# A three-helix minibinder against a winged helix-turn-helix domain

The target, a winged helix-turn-helix domain-containing protein from Myxococcus xanthus: MRARLRRPTMQKPDAVVALGPLRIDLQAREVRVHDQVVELTRVEFALLAALARRPREAVTRQWLVEHVMDPEREGTERTLDVHVSRLRRKLGAQHGVETVWGVGYRLVPGDGS

The starting binder, 91 residues long: HPSRKELRLRRFFQIAREFYDRMRRLFANASPRDRRIAEEAFGNIFTSFYELLEEIEDEEEGEEELEEIEQLFIATLDELLEQAKRRLRAQ

The predicted pose of the binder on its target:
């Protein structure tokens, strides 16, 4: 009985998030778009993962700065927009990373599904 | 002749000015709240990319990265304008 509980990877639901053409393996830190691996920096992946934990829900700009950005780079809270732009470019036209006016960002299926 | 960094900054400010002028026209009749949100969003984007440009040394090996940054800046501003248009039509 306890042996089955010692594989939290297999027992943790939502370790792989699928949204349209996007597949995000949170445990393996692997991202695929149309079944092709996409190389992300540590910050880019953390940003995507943060949005993927609450699909279709807006995550505030402040929350992303506080929990995703490196606190040792205090003067860079505004660099979130650069990281979002780079993430969008790497994921392609169907990236699914939406701006939510006056709030922040959210992740939705990029193919409209 | 101006330095490579000076030419880069001139282009950056020109791009920023053109998009800011478009944004101001788009929000000419918008609520004060929506105008404030738009200006803050533009300011955040502008500052983010300006700081990134300032961190890159004025060297030939950085030219490809600077071209990428410029393209990302334009793309980010285009997204802001797109979201702004969606916001204004939803009212």
């Amino acid at each position: 009985m306890r042996a089955r509980l010692r594989r939290p990877t297999m027992q943790k639901p939502d370790a792989v998030v699928a949204l349209g053409p996007l597949r995000i393996d949170l445990q393996a830190r692997e991202v695929r778009v149309h079944d092709q691996v996409v190389e992300l920096t540590r910050v880019e992946f953390a940003l995507l993962a943060a949005l993927a934990r609450r699909p279709r829900e807006a995550v505030t700009r402040q929350w992303l700065v506080e929990h995703v950005m490196d606190p040792e780079r205090e003067g860079t809270e505004r660099t979130l927009d650069v990281h979002v732009s780079r993430l969008r470019r790497k994921l392609g036209a169907q990236h699914g990373v939406e701006t939510v006016w006056g709030v922040g960002y959210r992740l939705v299926p990029g193919d409209g599904s | 002749h101006p330095s490579r960094k000076e030419l880069r900054l001139r282009r950056f400010f020109q791009i920023a000015r053109e998009f800011y002028d478009r944004m101001r026209r788009l929000f000419a009749n918008a609520s004060p709240r929506d105008r404030r949100i738009a200006e803050e969003a533009f300011g955040n984007i502008f500052t983010s990319f300006y700081e990134l440009l300032e961190e890159i040394e004025d060297e030939e090996e950085g030219e490809e990265e600077l071209e990428e940054i410029e393209q990302l800046f334009i793309a980010t501003l285009d997204e802001l304008l797109e979201q702004a248009k969606r916001r204004l039509r939803a009212q």

The site combined a helical surface of the target, including R61, R78, D81, V82, S85, R86, R88 and R89, with T99 on a strand and W101 and G102 in a loop. The binder covered it mainly with helices 2 and 3, and all three of its helices reached W101. Every structure and binding outcome here is an in silico prediction from a model, with nothing measured.

## The W101 loop and its surroundings

The first step, A41->E in binder helix 2, was predicted to bind worse than the start. The alanine had made no steady contact, and the glutamate only grazed target G102. Binder L80 reached W101, but binder I45 left target D81. A longer, charged side chain with no partner may have unsettled the helix.

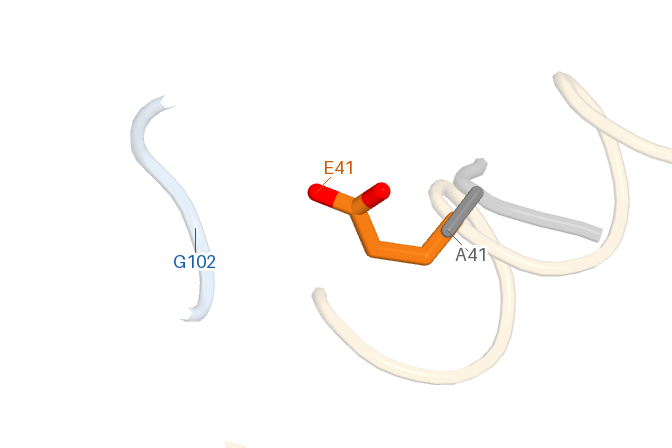
A41->E near target G102, with the old side chain in gray, the new one in orange and target residues in blue. In every panel, a dashed line is a polar contact in that particular model; the description keeps to bonds found in a majority of the models.

Predicted affinity also fell with E55->I and A84->V together. Binder position 55 made no steady contact either way, while valine lay against target W101 as alanine had. Binder D34 and Q83 gained packing on that ring, but F27 left it and E79 lost its salt bridge to target R88. Neither swap could be blamed individually.

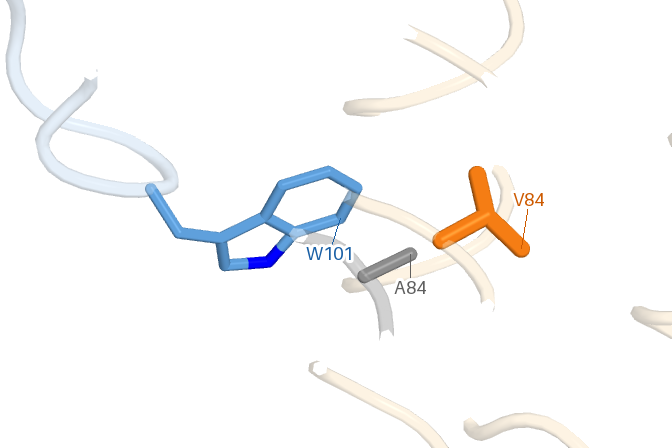
A84->V beside target W101.

## The charged surface around R61, R78 and R88

N44->S with E79->L was predicted to bind far worse. Binder residue 44 traded packing on target R61 for a hydrogen bond to D81, and leucine at 79 still touched target R88 but could not pair with its charge. Salt bridges formed from binder E51 to target R78 and from binder E68 to target R86, while D34, I37 and R87 of the binder lost contacts with the W101 loop. The new charge pairs evidently did not compensate.

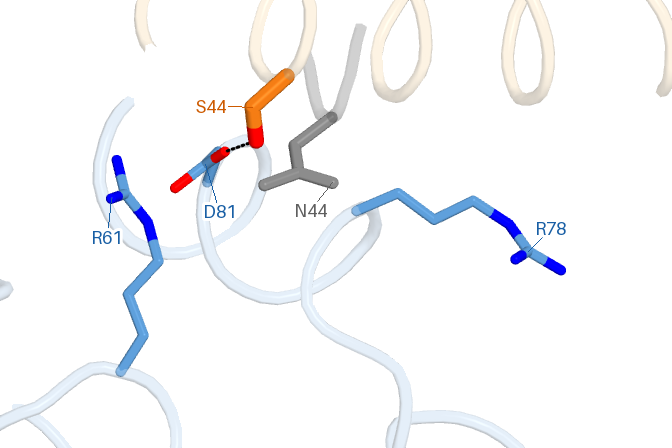
N44->S among target R61, R78 and D81.

S48->R with E68->R made the design much less likely to bind, by the model, which could no longer place it reliably. Binder S48 had hydrogen-bonded to the backbone of target R78, and E68 had just brushed target R89. Bulk at a close backbone contact and positive charge facing an arginine-rich surface were both plausible causes.

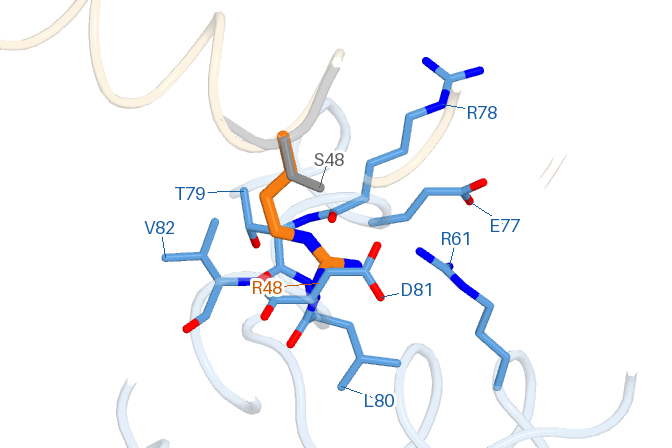
S48->R laid onto the earlier pose, with target R61 and the stretch from E77 to V82.

R87->L, in binder helix 3, was predicted to diminish binding greatly. Leucine still packed on target W101, and binder L80 and Q83 joined it. However, binder D34 lost its hydrogen bond to W101, I37 left target G102, and E79 lost its bridge to target R88. Arginine's length and positive charge, which suit an aromatic face, may have helped organize this region.

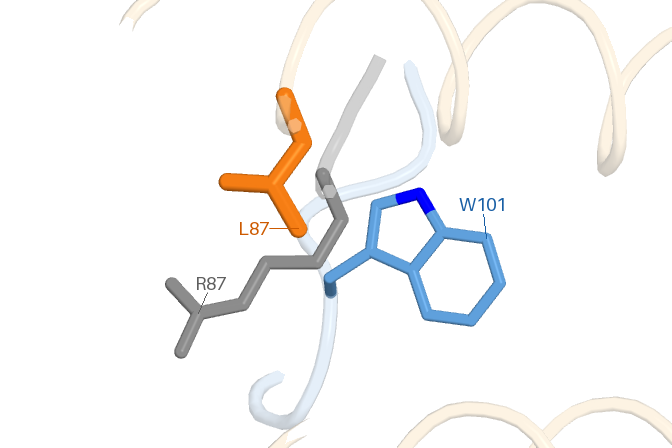
R87->L against target W101.

With E79->K and R87->Q, predicted affinity fell sharply. Reversing the charge at binder position 79 replaced the salt bridge to target R88 with one to target D111. Glutamine at 87 scarcely reached W101, and binder L72 came off target R86. Either swap could have contributed, though the result agreed with the earlier cost of replacing R87.

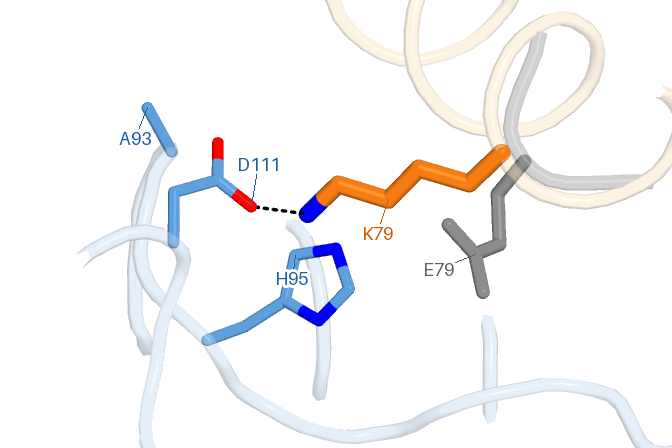
E79->K with target A93, H95 and D111, the old binder laid onto the new pose.

## The ring of W101

F27->M, in binder helix 1, was predicted to bind better and became the best design so far. Methionine packed on target W101 as phenylalanine had, and binder Q83 also settled against the ring. A flexible side chain may have fitted around the tryptophan more easily than a rigid aromatic one. Binder E79 lost its packing and salt bridge with target R88, so that pair was not required for a predicted gain.

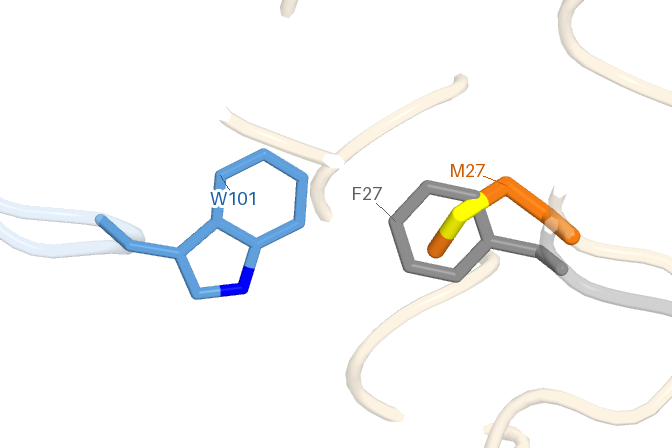
F27->M next to target W101.

On this M27 background, D34->L was predicted to bind much worse. Binder D34 had hydrogen-bonded to target W101, whose ring NH is a good donor, whereas leucine could only pack there. Binder L80 gained contact with the ring and Q83 a hydrogen bond to it, but M27, I37 and I45 lost their hold on target W101, G102 and D81, respectively. The aspartate probably helped position the loop in a way that hydrophobic contact could not.

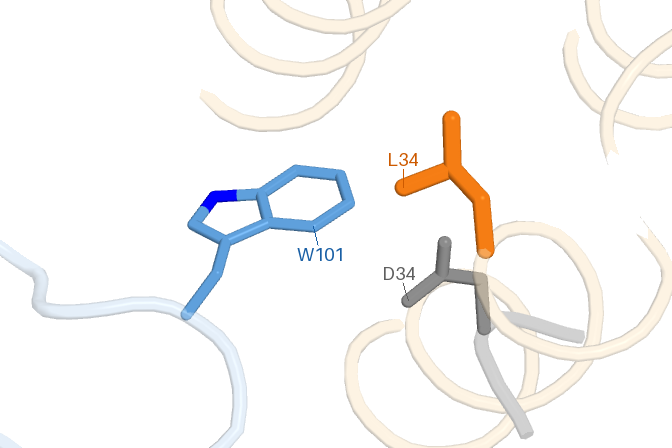
D34->L at target W101.

## Between R61 and V82

N44->Y left predicted affinity about the same and was not kept. Tyrosine lay against target R61 as the binder's asparagine had, with no changes elsewhere. This spot in helix 2 apparently had room for a large neutral side chain but gained nothing from it.

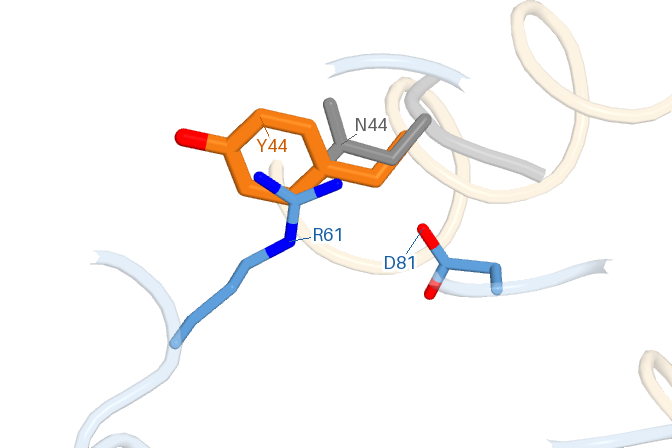
N44->Y near target R61 and D81.

N44->D was predicted to diminish binding severely. Aspartate kept the packing on target R61 and added a salt bridge to it, so the contacts alone did not explain the loss. One possibility is that the negative charge sat too near target D81, a problem that neutral asparagine and tyrosine would have avoided.

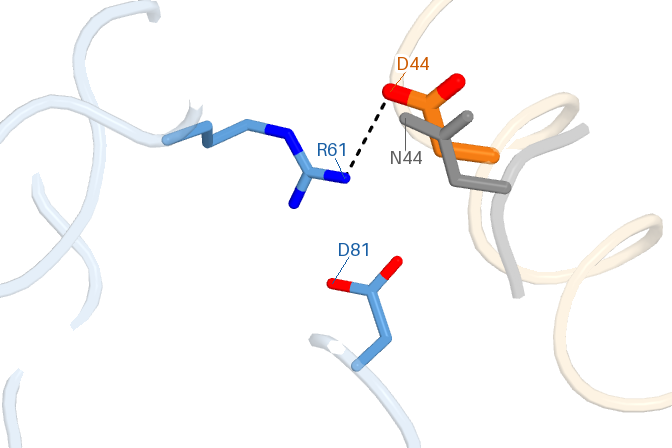
N44->D with target R61 and D81.

Combining N44->D with F49->M also gave a design far less likely to bind, by the model. Binder D44 bridged to target R61 and touched R78, and here it did lie close to the like charge of D81. Methionine kept position 49 on target V82, but binder L52 lost contact with that valine. Since D44 alone had been so costly, the methionine's own effect remained unclear.

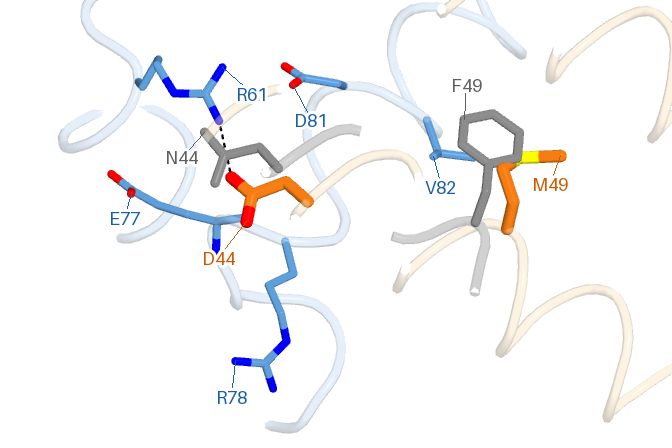
N44->D and F49->M with target R61, E77, R78, D81 and V82.

## Close packing at W101 and the edge at R89

A38->Q caused a large fall in predicted affinity and left the model without a dependable binding arrangement. Binder A38 had set its methyl group directly against target W101. There was probably too little space between helix 2 and the ring for a longer side chain.

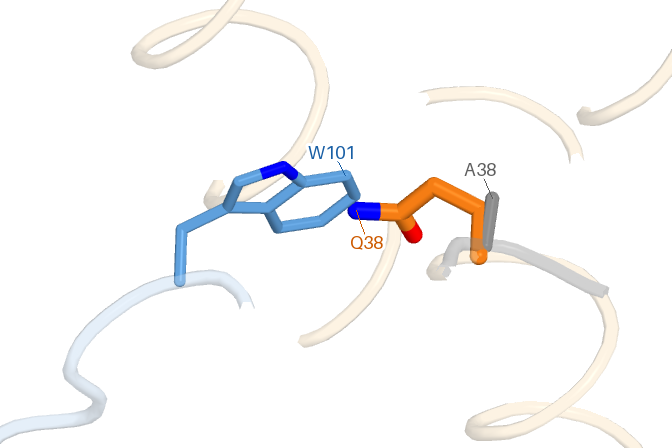
A38->Q laid onto the earlier pose beside target W101.

Q71->W, in binder helix 3, was predicted to bind worse than the best design so far. Glutamine had made only glancing contact with target R89, whereas tryptophan packed against it, and binder E79 regained contact with target R88. Aromatic rings often pair well with arginine, and these added contacts gave no clear reason for the decline.

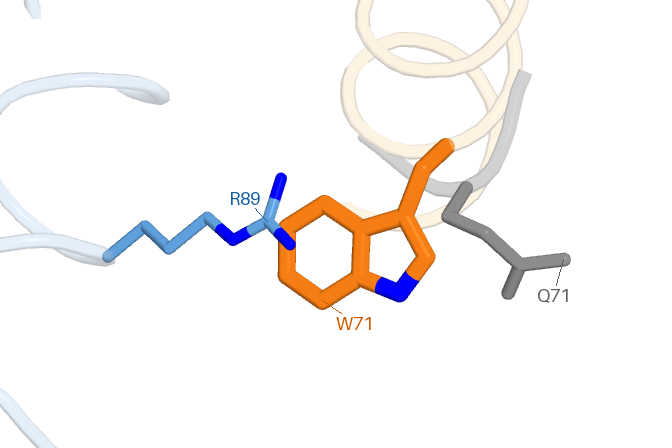
Q71->W beside target R89.

Predicted binding was essentially unchanged by A84->I, and the alanine stayed. Isoleucine kept the contact with target W101, while binder D34 gained packing on the ring and M27 lost it. Position 84 thus seemed to accept a branched side chain, with one neighbor's contact traded for another's.

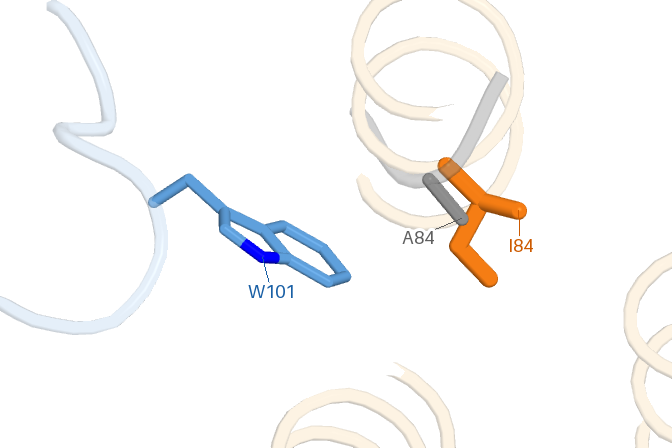
A84->I against target W101.

A38->L with N44->D was predicted to bind far worse, and no trustworthy model of the complex emerged. Binder A38 had packed on target W101, and N44 on target R61. Crowding by leucine would fit the glutamine result at 38, but D44 was damaging enough alone that this step could not establish it.

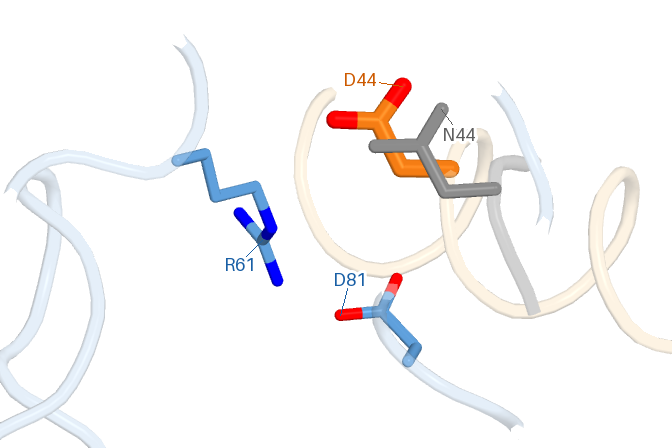
N44->D in the neighborhood of target R61 and D81.

## Along the helix from V82 to R89

E67->L with T76->S was predicted to boost binding, and both swaps were carried forward with M27. Binder position 67 had no steady target contact before or after. Serine at 76 kept threonine's hydrogen bond to target S85, and new hydrogen bonds formed from the binder's L72 backbone to S85 and from binder Q71 to target R89. Dropping a methyl group may have let helix 3 sit closer, although leucine might also have stabilized that helix, and the swaps were never separated.

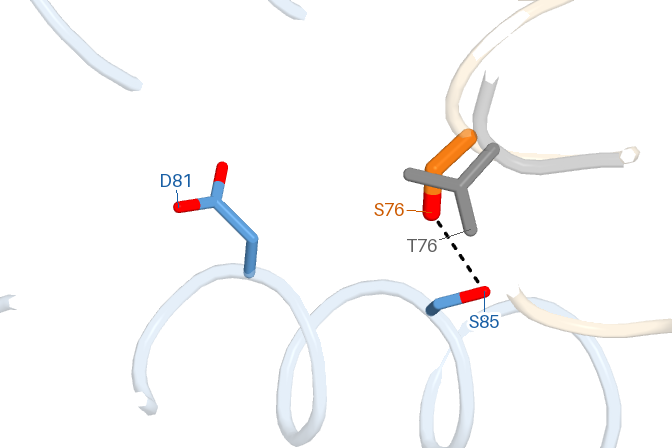
T76->S near target D81 and S85.

Against this new best design, predicted affinity fell steeply with F49->Q and Q83->E. Binder E83 kept its packing on target T99 and W101, adding a salt bridge to R88 and a hydrogen bond to T99. Glutamine at 49, however, no longer held target V82, and binder L52 left it too, though L72 moved in. Binder M27 also lost W101, and Q71 its bond to target R89. Disrupting the hydrophobic cover on V82 was a plausible cause, but E83 could have shared the blame.

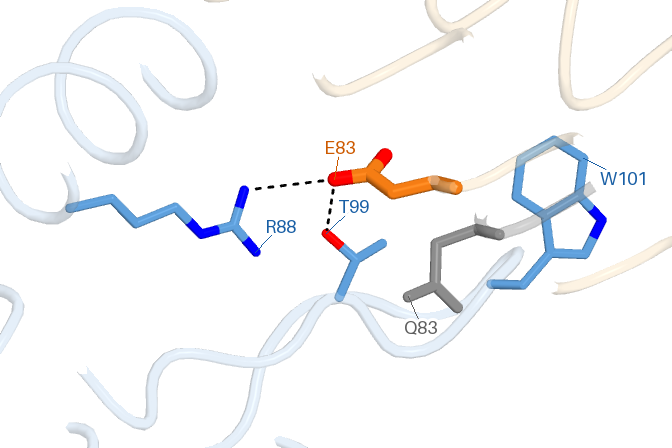
Q83->E among target R88, T99 and W101.

N44->Y with F49->H was less likely to bind, by the model. Binder Y44 again packed on target R61, while histidine stayed on V82 and added a hydrogen bond to S85. Binder E65 gained a salt bridge to target R86, and I45 lost target D81. Because Y44 had made little difference on the earlier background, suspicion fell on histidine, a more polar partner for valine than phenylalanine.

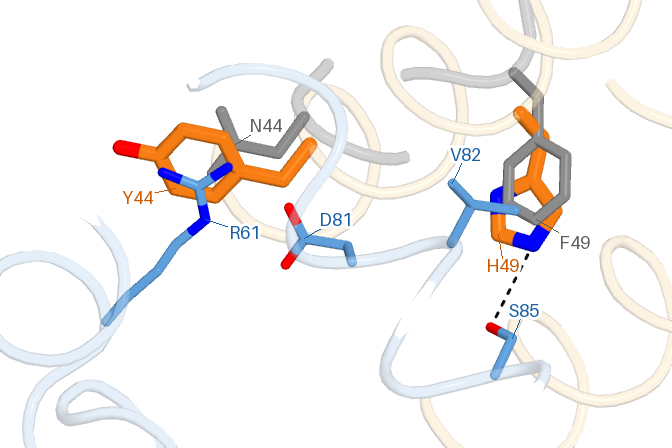
F49->H and N44->Y with target R61, D81, V82 and S85.

## The whole interface

The best design overall carried F27->M, E67->L and T76->S, and was predicted to bind far better than the start. Its interface was modelled with confidence and again included the salt bridge from binder E79 to target R88.

Its sequence: HPSRKELRLRRFFQIAREFYDRMRRLMANASPRDRRIAEEAFGNIFTSFYELLEEIEDEEEGEEELLEIEQLFIASLDELLEQAKRRLRAQ

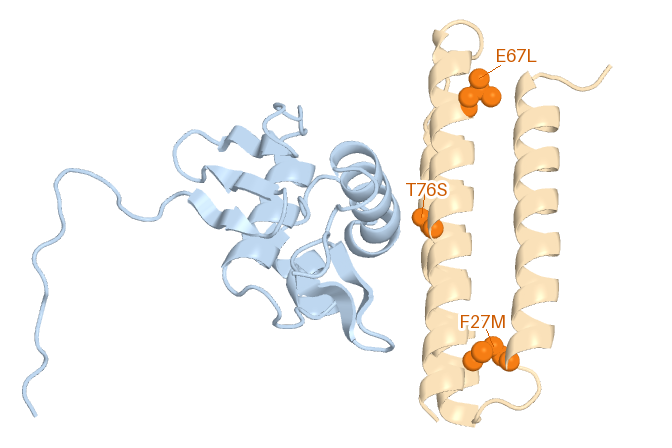
The final complex, with the target in pale blue, the binder in pale orange and the side chains that differ from the start as orange spheres.

The predictions favor a binder that surrounds target W101 with varied chemistry: flexible methionine at 27, a hydrogen-bonding aspartate at 34, small alanine at 38 and arginine at 87. I37, Q83 and A84 complete that enclosure, with isoleucine tolerated at 84. Along the target's helical surface, they favor a neutral residue at binder position 44 beside R61, serine at 48 against the R78 backbone, and hydrophobic F49 and L52 over V82. A small hydroxyl side chain at 76 suits target S85, with binder L72, Q71 and E79 facing the nearby arginines.

The predictions argue against negative charge at binder positions 41 and 44, leucine at 34 or 87, and bulk at 38 or 71. Less certainly, since these came in pairs, they disfavor polar residues at 49 and positive charge at 48, 68 or 79. An added salt bridge or a larger contact was, by itself, a poor guide to predicted binding on this target.